# Designing a minibinder for methylated-DNA--protein-cysteine methyltransferase

The target is methylated-DNA--protein-cysteine methyltransferase from Lamiinae.

Target sequence: MLKCAISKLTHEEYKKLRNFQVTYGVADSKFGKCCMALHGPQICFASFVNDAPSESVALQELKAQFPKASFTEDNTLIQAKAEVIFDDSLSREVEVLLKGTSFQIKVWEELVNLPRGSTCSYEDVAKALGNSKAVRAVANSVAKNKVAYLVPCHRVIKKGGGLGKYRSGPERKLRILKDEKALPFAKP

Starting binder: QNPFKNFSKEELLAAIRLIRRARRKATDGKVKKLLKKLRDDVIEVADRRADDKDDDEFLDKIFSGKD

This is the structural model for those sequences.
Amino acid sequence: MLKCAISKLTHEEYKKLRNFQVTYGVADSKFGKCCMALHGPQICFASFVNDAPSESVALQELKAQFPKASFTEDNTLIQAKAEVIFDDSLSREVEVLLKGTSFQIKVWEELVNLPRGSTCSYEDVAKALGNSKAVRAVANSVAKNKVAYLVPCHRVIKKGGGLGKYRSGPERKLRILKDEKALPFAKP
Amino acid sequence: QNPFKNFSKEELLAAIRLIRRARRKATDGKVKKLLKKLRDDVIEVADRRADDKDDDEFLDKIFSGKD
Repeated sequence: MLKCAISKLTHEEYKKLRNFQVTYGVADSKFGKCCMALHGPQICFASFVNDAPSESVALQELKAQFPKASFTEDNTLIQAKAEVIFDDSLSREVEVLLKGTSFQIKVWEELVNLPRGSTCSYEDVAKALGNSKAVRAVANSVAKNKVAYLVPCHRVIKKGGGLGKYRSGPERKLRILKDEKALPFAKP
Repeated sequence: QNPFKNFSKEELLAAIRLIRRARRKATDGKVKKLLKKLRDDVIEVADRRADDKDDDEFLDKIFSGKD
């Protein structure tokens, strides 16, 4: 069982912080390479890296997400963290820091409540947020998720079963859904 | 037809702020229902623009407003 403890940070709140420290690295996982970053104990960035995005693009995105932060590379620490996160035999809780607009954070929090092995539609998320007309805005926010896997945007699909967008491509989304035994509800 | 379909971003923000203010003051159920419909109409027009990369602040103001 993987449980996420969520902390939230708006862009305005971030601008008020000084000496923000980020440790990052690249780890292997059962779904491929993953670039991850920590602020103290909190995972604040995770992106699967292969052809899209590349490691260098993911690092650029990390630095853009946390302007003026201090960055330290530590692949050993990041690999150890990833091994806990991706080991489904462990009962574990991880701390996650979500940084974005207020609306984006609400969308990502709603996703964290999606159980492993389940999917829902973008329309379901919009309705849960009280903005049933905001389906494209929800889809945009889902696509802008900065903490892959832990914020389970792979569990959100189009009504009717199409995969929708996924940052690391539809093939990785299918691999994760298959591992979660949710594949019968998704269309390639 | 949506009455806000040709509103600019600034006009959409002005409209939803007015609608939210009116909703907070309304006590009549019929008035509240009409104002909810108008709010939903603004949201629908704003949502059509949600794929624009540079509009995150605008969309946040539209979708995150408290009323």

All structures and binding changes here are a prediction model's estimates, not measurements.

## Binder helix 3 and the surface around target Phe103

Q: Binder Phe63 rests against target Phe103, Ala134 and Ala137, and its backbone hydrogen-bonds to target Asn131. What does F63Y do?

A: The modelled interaction gets weaker, so the starting design remains the parent, the best so far. The variant cannot be placed reliably on the target. The added hydroxyl may be hard to accommodate in this nonpolar patch.

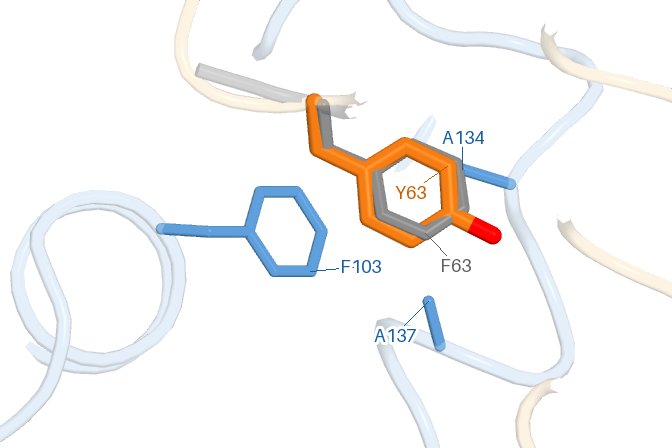
F63Y, with the old side chain in gray, the new one in orange, and target Phe103, Ala134 and Ala137 in blue. Only one of the repeated predictions is pictured each time, with dashes for its possible hydrogen bonds; the description keeps to bonds found in a majority of the models.

Q: Binder Asp60 touches target Thr101 and Ser102 and hydrogen-bonds to the backbone of Ser102 and Phe103. Binder Ser64 also bonds to that Phe103 backbone. How do D60A and S64D fare together?

A: Computed binding is about the same, and neither swap is kept. Ala60 touches only target Thr101, while Asp64 hydrogen-bonds to target Ser102 and forms a salt bridge with target Lys106. Binder Asp51 also pairs with target Arg136. These gains may offset the lost backbone bonds.

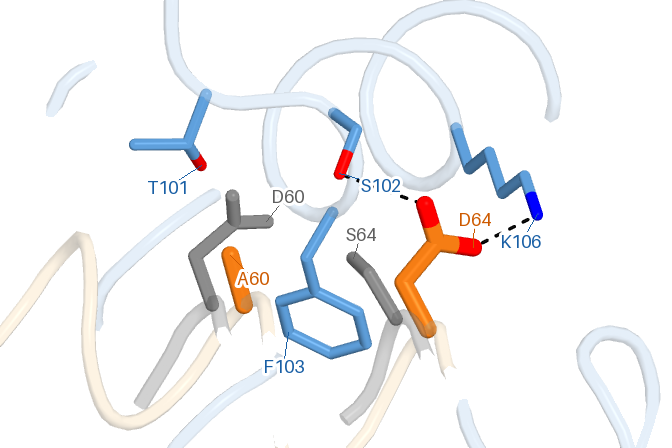
D60A and S64D beside target Thr101, Ser102, Phe103 and Lys106.

Q: The backbone of binder Arg48 hydrogen-bonds to target Arg136. What happens when R48Q is combined with D60H, at the binder's contact with target Thr101 to Phe103?

A: The pair is predicted to impair binding severely and is dropped. No dependable bound structure emerges. Losing the Asp60 carboxylate is a plausible cause, though this variant cannot separate the swaps.

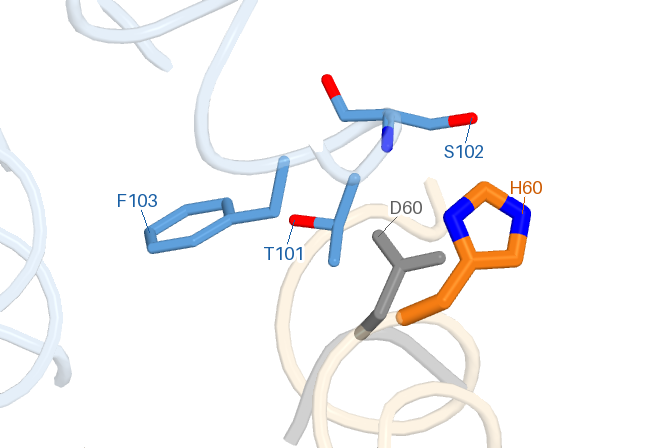
D60H laid onto the parent's pose, near target Thr101, Ser102 and Phe103.

Q: F63L puts a branched aliphatic side chain where the binder's ring meets target Phe103, Ala134 and Ala137. Which way does computed binding move?

A: It goes up sharply, and this variant becomes the parent. Leu63 sits against target Phe103, Asn131 and Ala134, without the Ala137 contact or the backbone hydrogen bond. Binder Glu57 also no longer lies near the like-charged target Glu12. The patch probably fits leucine better than either bulkier aromatic residue.

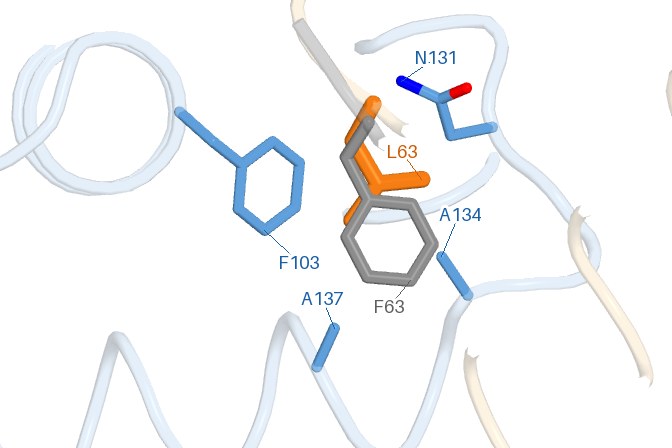
F63L among target Phe103, Asn131, Ala134 and Ala137.

Q: D60E keeps the charge but lengthens the binder side chain that bonds to the backbone of target Ser102 and Phe103. What is the effect?

A: The swap is expected to hurt badly, so Asp60 stays. Glu60 retains the same contacts and adds a hydrogen bond to target Ser102, so the contacts do not explain the loss. Fitting the extra length might strain the binder's placement.

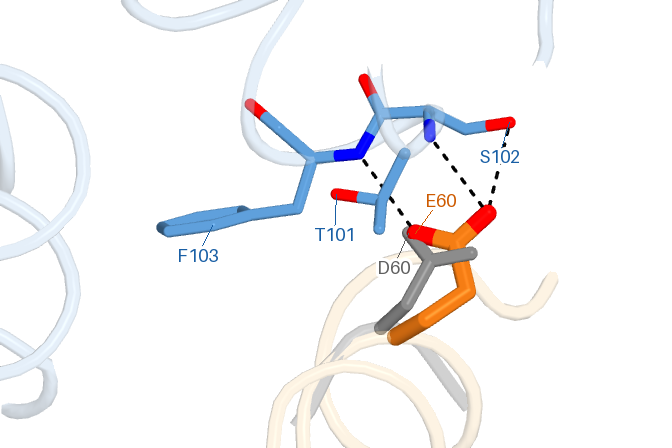
D60E next to target Thr101, Ser102 and Phe103.

## Binder helix 2 and the target from Gly130 to Lys144

Q: Binder Arg39 hydrogen-bonds to the backbone of Gly130, in a target loop. What follows from the charge reversal R39E?

A: Computed binding goes down, and the parent stands. Glu39 makes no lasting contact with the target, probably because it is shorter and cannot donate a hydrogen bond to a backbone carbonyl.

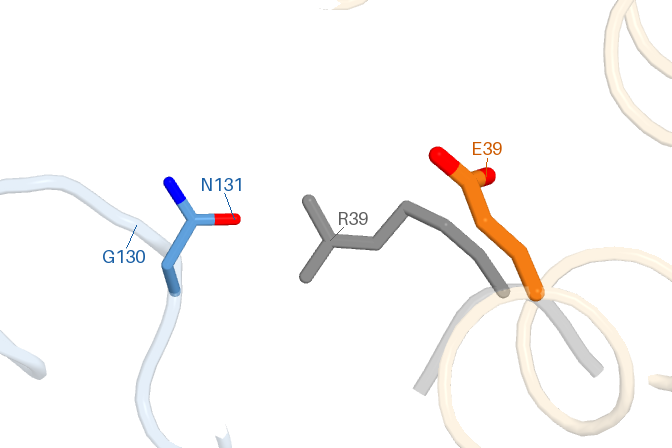
R39E with target Gly130 and Asn131.

Q: Binder Ile43 lies against target Lys133 and Ala134 in the same loop. How does I43D compare?

A: It is computed to be unfavorable and is discarded. Asp43 trades that packing for a hydrogen bond to target Asn131. The backbone of binder Leu63 also bonds to Asn131, while binder Ser64 loses its bond to target Phe103. The new polar contacts apparently cannot replace a nonpolar fit.

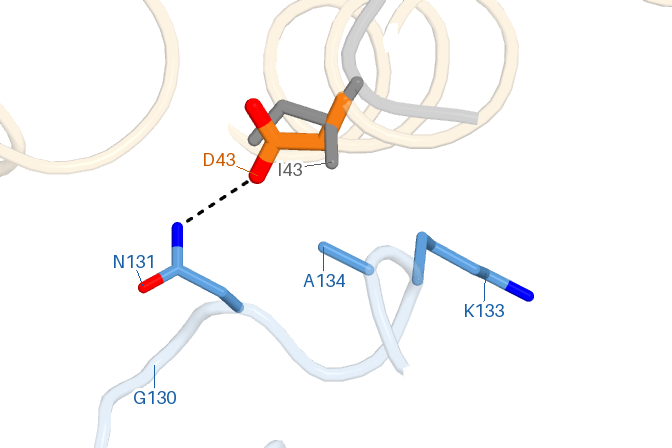
I43D near target Gly130, Asn131, Lys133 and Ala134.

Q: In the current parent, binder Arg48 only grazes target Arg136. Does R48V change anything?

A: The modelled interaction is essentially unchanged, and Arg48 stays. Valine makes similarly faint contact, suggesting that this side chain contributes little.

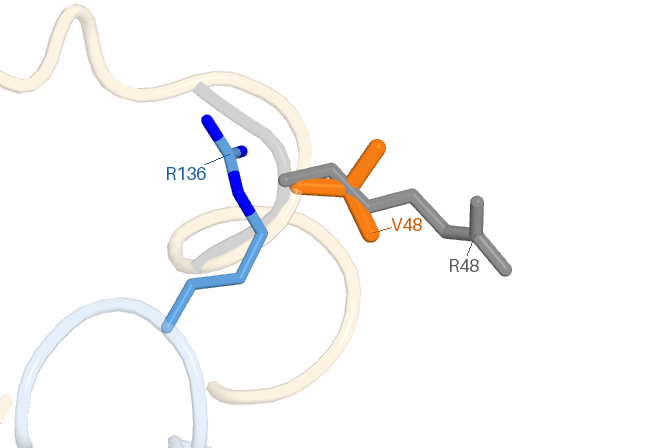
R48V alongside target Arg136.

Q: Binder Glu44 leans on target Lys133, and binder Ala50 just brushes target Arg136. What comes of E44Q with A50V?

A: Together they are predicted to improve binding, and both enter the parent. Gln44 has little contact with target Lys133, but Val50 nestles against Arg136, Ala137 and Asn140 on the target helix. Binder Asp54 gains a salt bridge to target Lys144. Valine may fill space that alanine leaves open, though neither swap is tested alone.

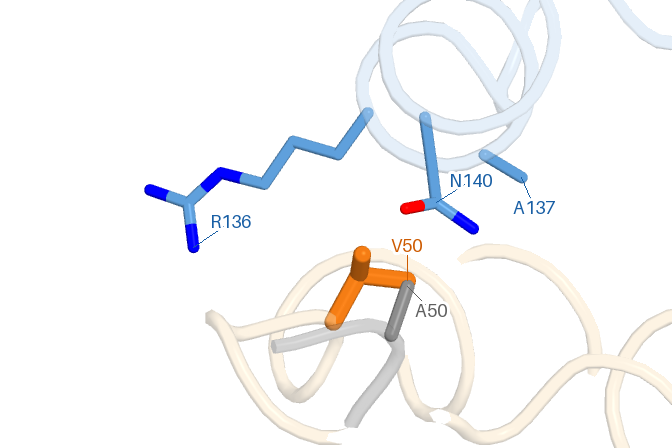
A50V with target Arg136, Ala137 and Asn140.

Q: Binder Lys53 has no persistent contact with the target. What does K53E do?

A: The modelled interaction gets stronger, and the swap is carried forward. Glu53 has no persistent partner either, so direct contacts do not account for the gain. A negative charge may better suit a target face bearing Arg136 and Lys144.

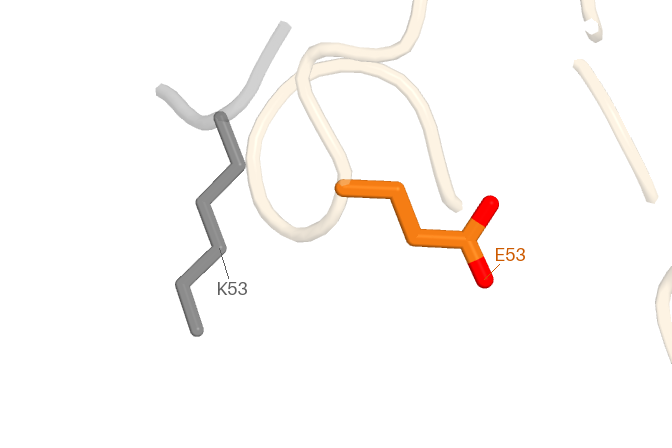
K53E, with the old binder laid onto the new pose and no target residue close enough to draw.

## Backbone bonds and packing across both binder helices

Q: In this parent, binder Arg48 bonds through its backbone to target Arg136, while Lys66, in a binder loop, has no regular target partner. How does R48K with K66E perform?

A: Computed binding holds about level, and neither swap is adopted. Lys48 preserves the bond, which needs no particular side chain, and Glu66 still finds no regular partner.

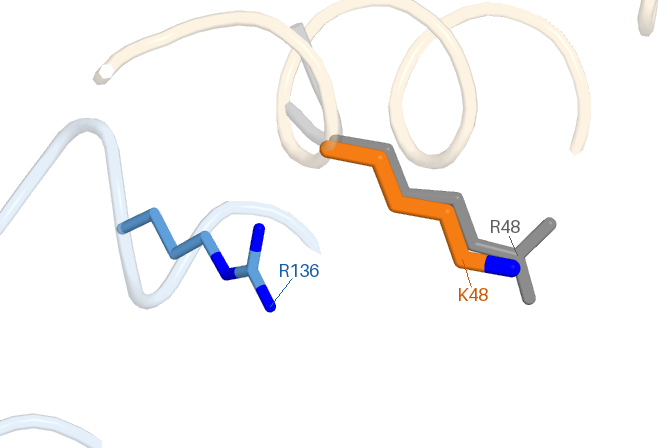
R48K near target Arg136.

Q: R48F changes the binder residue bonded to target Arg136, and D60S changes the one bonded to target Ser102 and Phe103. What is their joint effect?

A: They are computed to be highly unfavorable and are set aside. The model cannot settle on a bound arrangement. Serine may be a poor substitute for the carboxylate, although harm from Phe48 cannot be excluded.

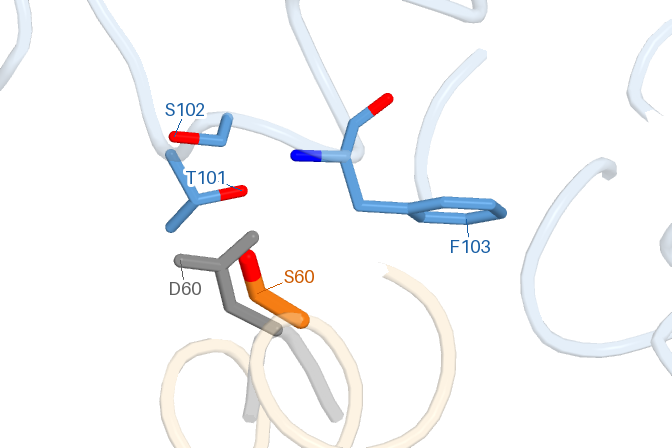
D60S overlaid on the parent's pose, with target Thr101, Ser102 and Phe103.

Q: What about R48K alone, at the binder's backbone contact with target Arg136?

A: It is predicted to be roughly neutral, and the parent is retained. The backbone bond survives again, consistent with a minor role for this side chain.

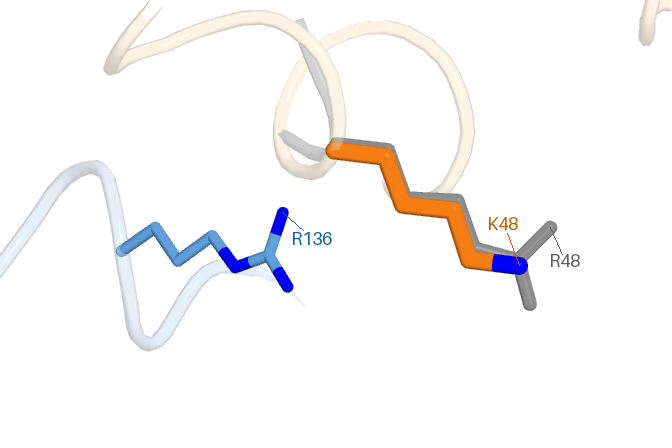
The single swap R48K beside target Arg136.

Q: Binder Asp47 touches target Ala134 and Arg136 and hydrogen-bonds to the backbone of target Val135, Arg136 and Ala137. What is expected of D47K?

A: Computed binding goes down steeply, so Asp47 stays. The variant's position on the target is uncertain. Target Val135 begins a helix, where exposed backbone NH groups welcome a negative charge. Lysine cannot accept their hydrogen bonds and is probably repelled.

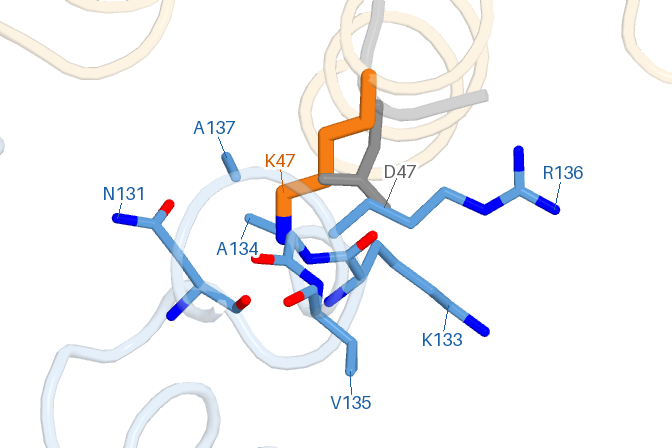
D47K laid onto the parent's pose, with target Asn131, Lys133, Ala134, Val135, Arg136 and Ala137.

Q: Binder Leu59 contacts target Ala137, and binder Leu63 contacts target Phe103 and Ala134. What happens with L59K and L63F?

A: The modelled interaction gets much weaker, and both swaps are dropped. Lys59 lies near the like-charged target Lys144, while Phe63 recovers its original contacts. Binder Asp56, Asp60 and Ser64 gain contacts with target Thr101, Ser102 and Lys106, respectively. However, binder Arg48 and Asp56 lose their hydrogen bonds to target Arg136 and Gln104, and binder Asp54 loses its salt bridge. Repulsion may contribute, as may undoing the favorable F63L swap.

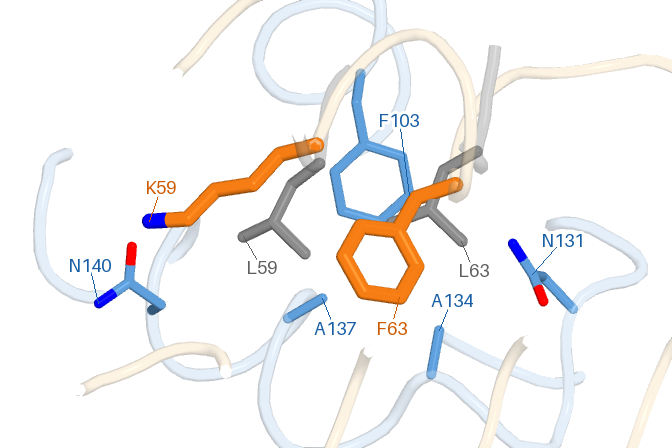
L59K and L63F with target Phe103, Asn131, Ala134, Ala137 and Asn140.

## The whole interface

The best design carries E44Q, A50V, K53E and F63L. It is predicted to bind far better than the start, with a confidently modelled interface.

Final binder: QNPFKNFSKEELLAAIRLIRRARRKATDGKVKKLLKKLRDDVIQVADRRVDDEDDDEFLDKILSGKD

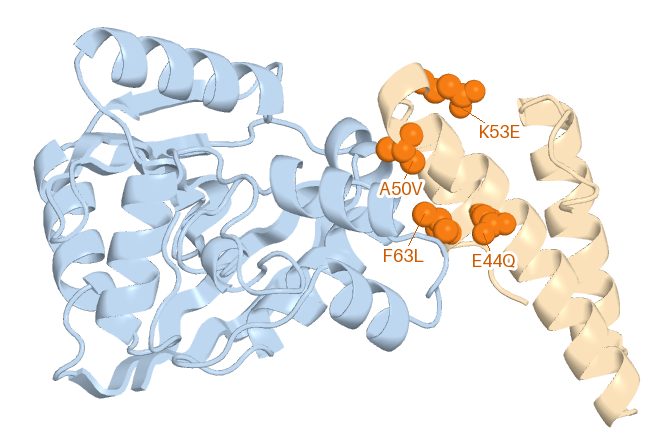
The final complex, with the target in pale blue, the binder in pale orange and the side chains that differ from the start as orange spheres.

The predictions favor aspartates at binder positions 47 and 60, each meeting the backbone at the start of a target helix. Around them, they favor aliphatic side chains: Ile43 against the target loop and Leu63 against target Phe103 and Ala134. Binder Val50 and Leu59 cover target Ala137, though their support comes only from paired swaps. At the edges, the best model has binder Arg39 bonding to target Gly130 and Asn131, and binder Asp54 and Asp56 pairing with target Lys144. Glutamate is preferred to lysine at binder position 53, while position 48 accepts arginine, lysine or valine.

On the binder, the predictions argue against aromatic rings at 63, acids at 39 or 43, and lysine at 47 or, less certainly, 59. They also favor leaving Asp60 alone: even glutamate is costly, and alanine, its only tolerated replacement, is seen only alongside S64D.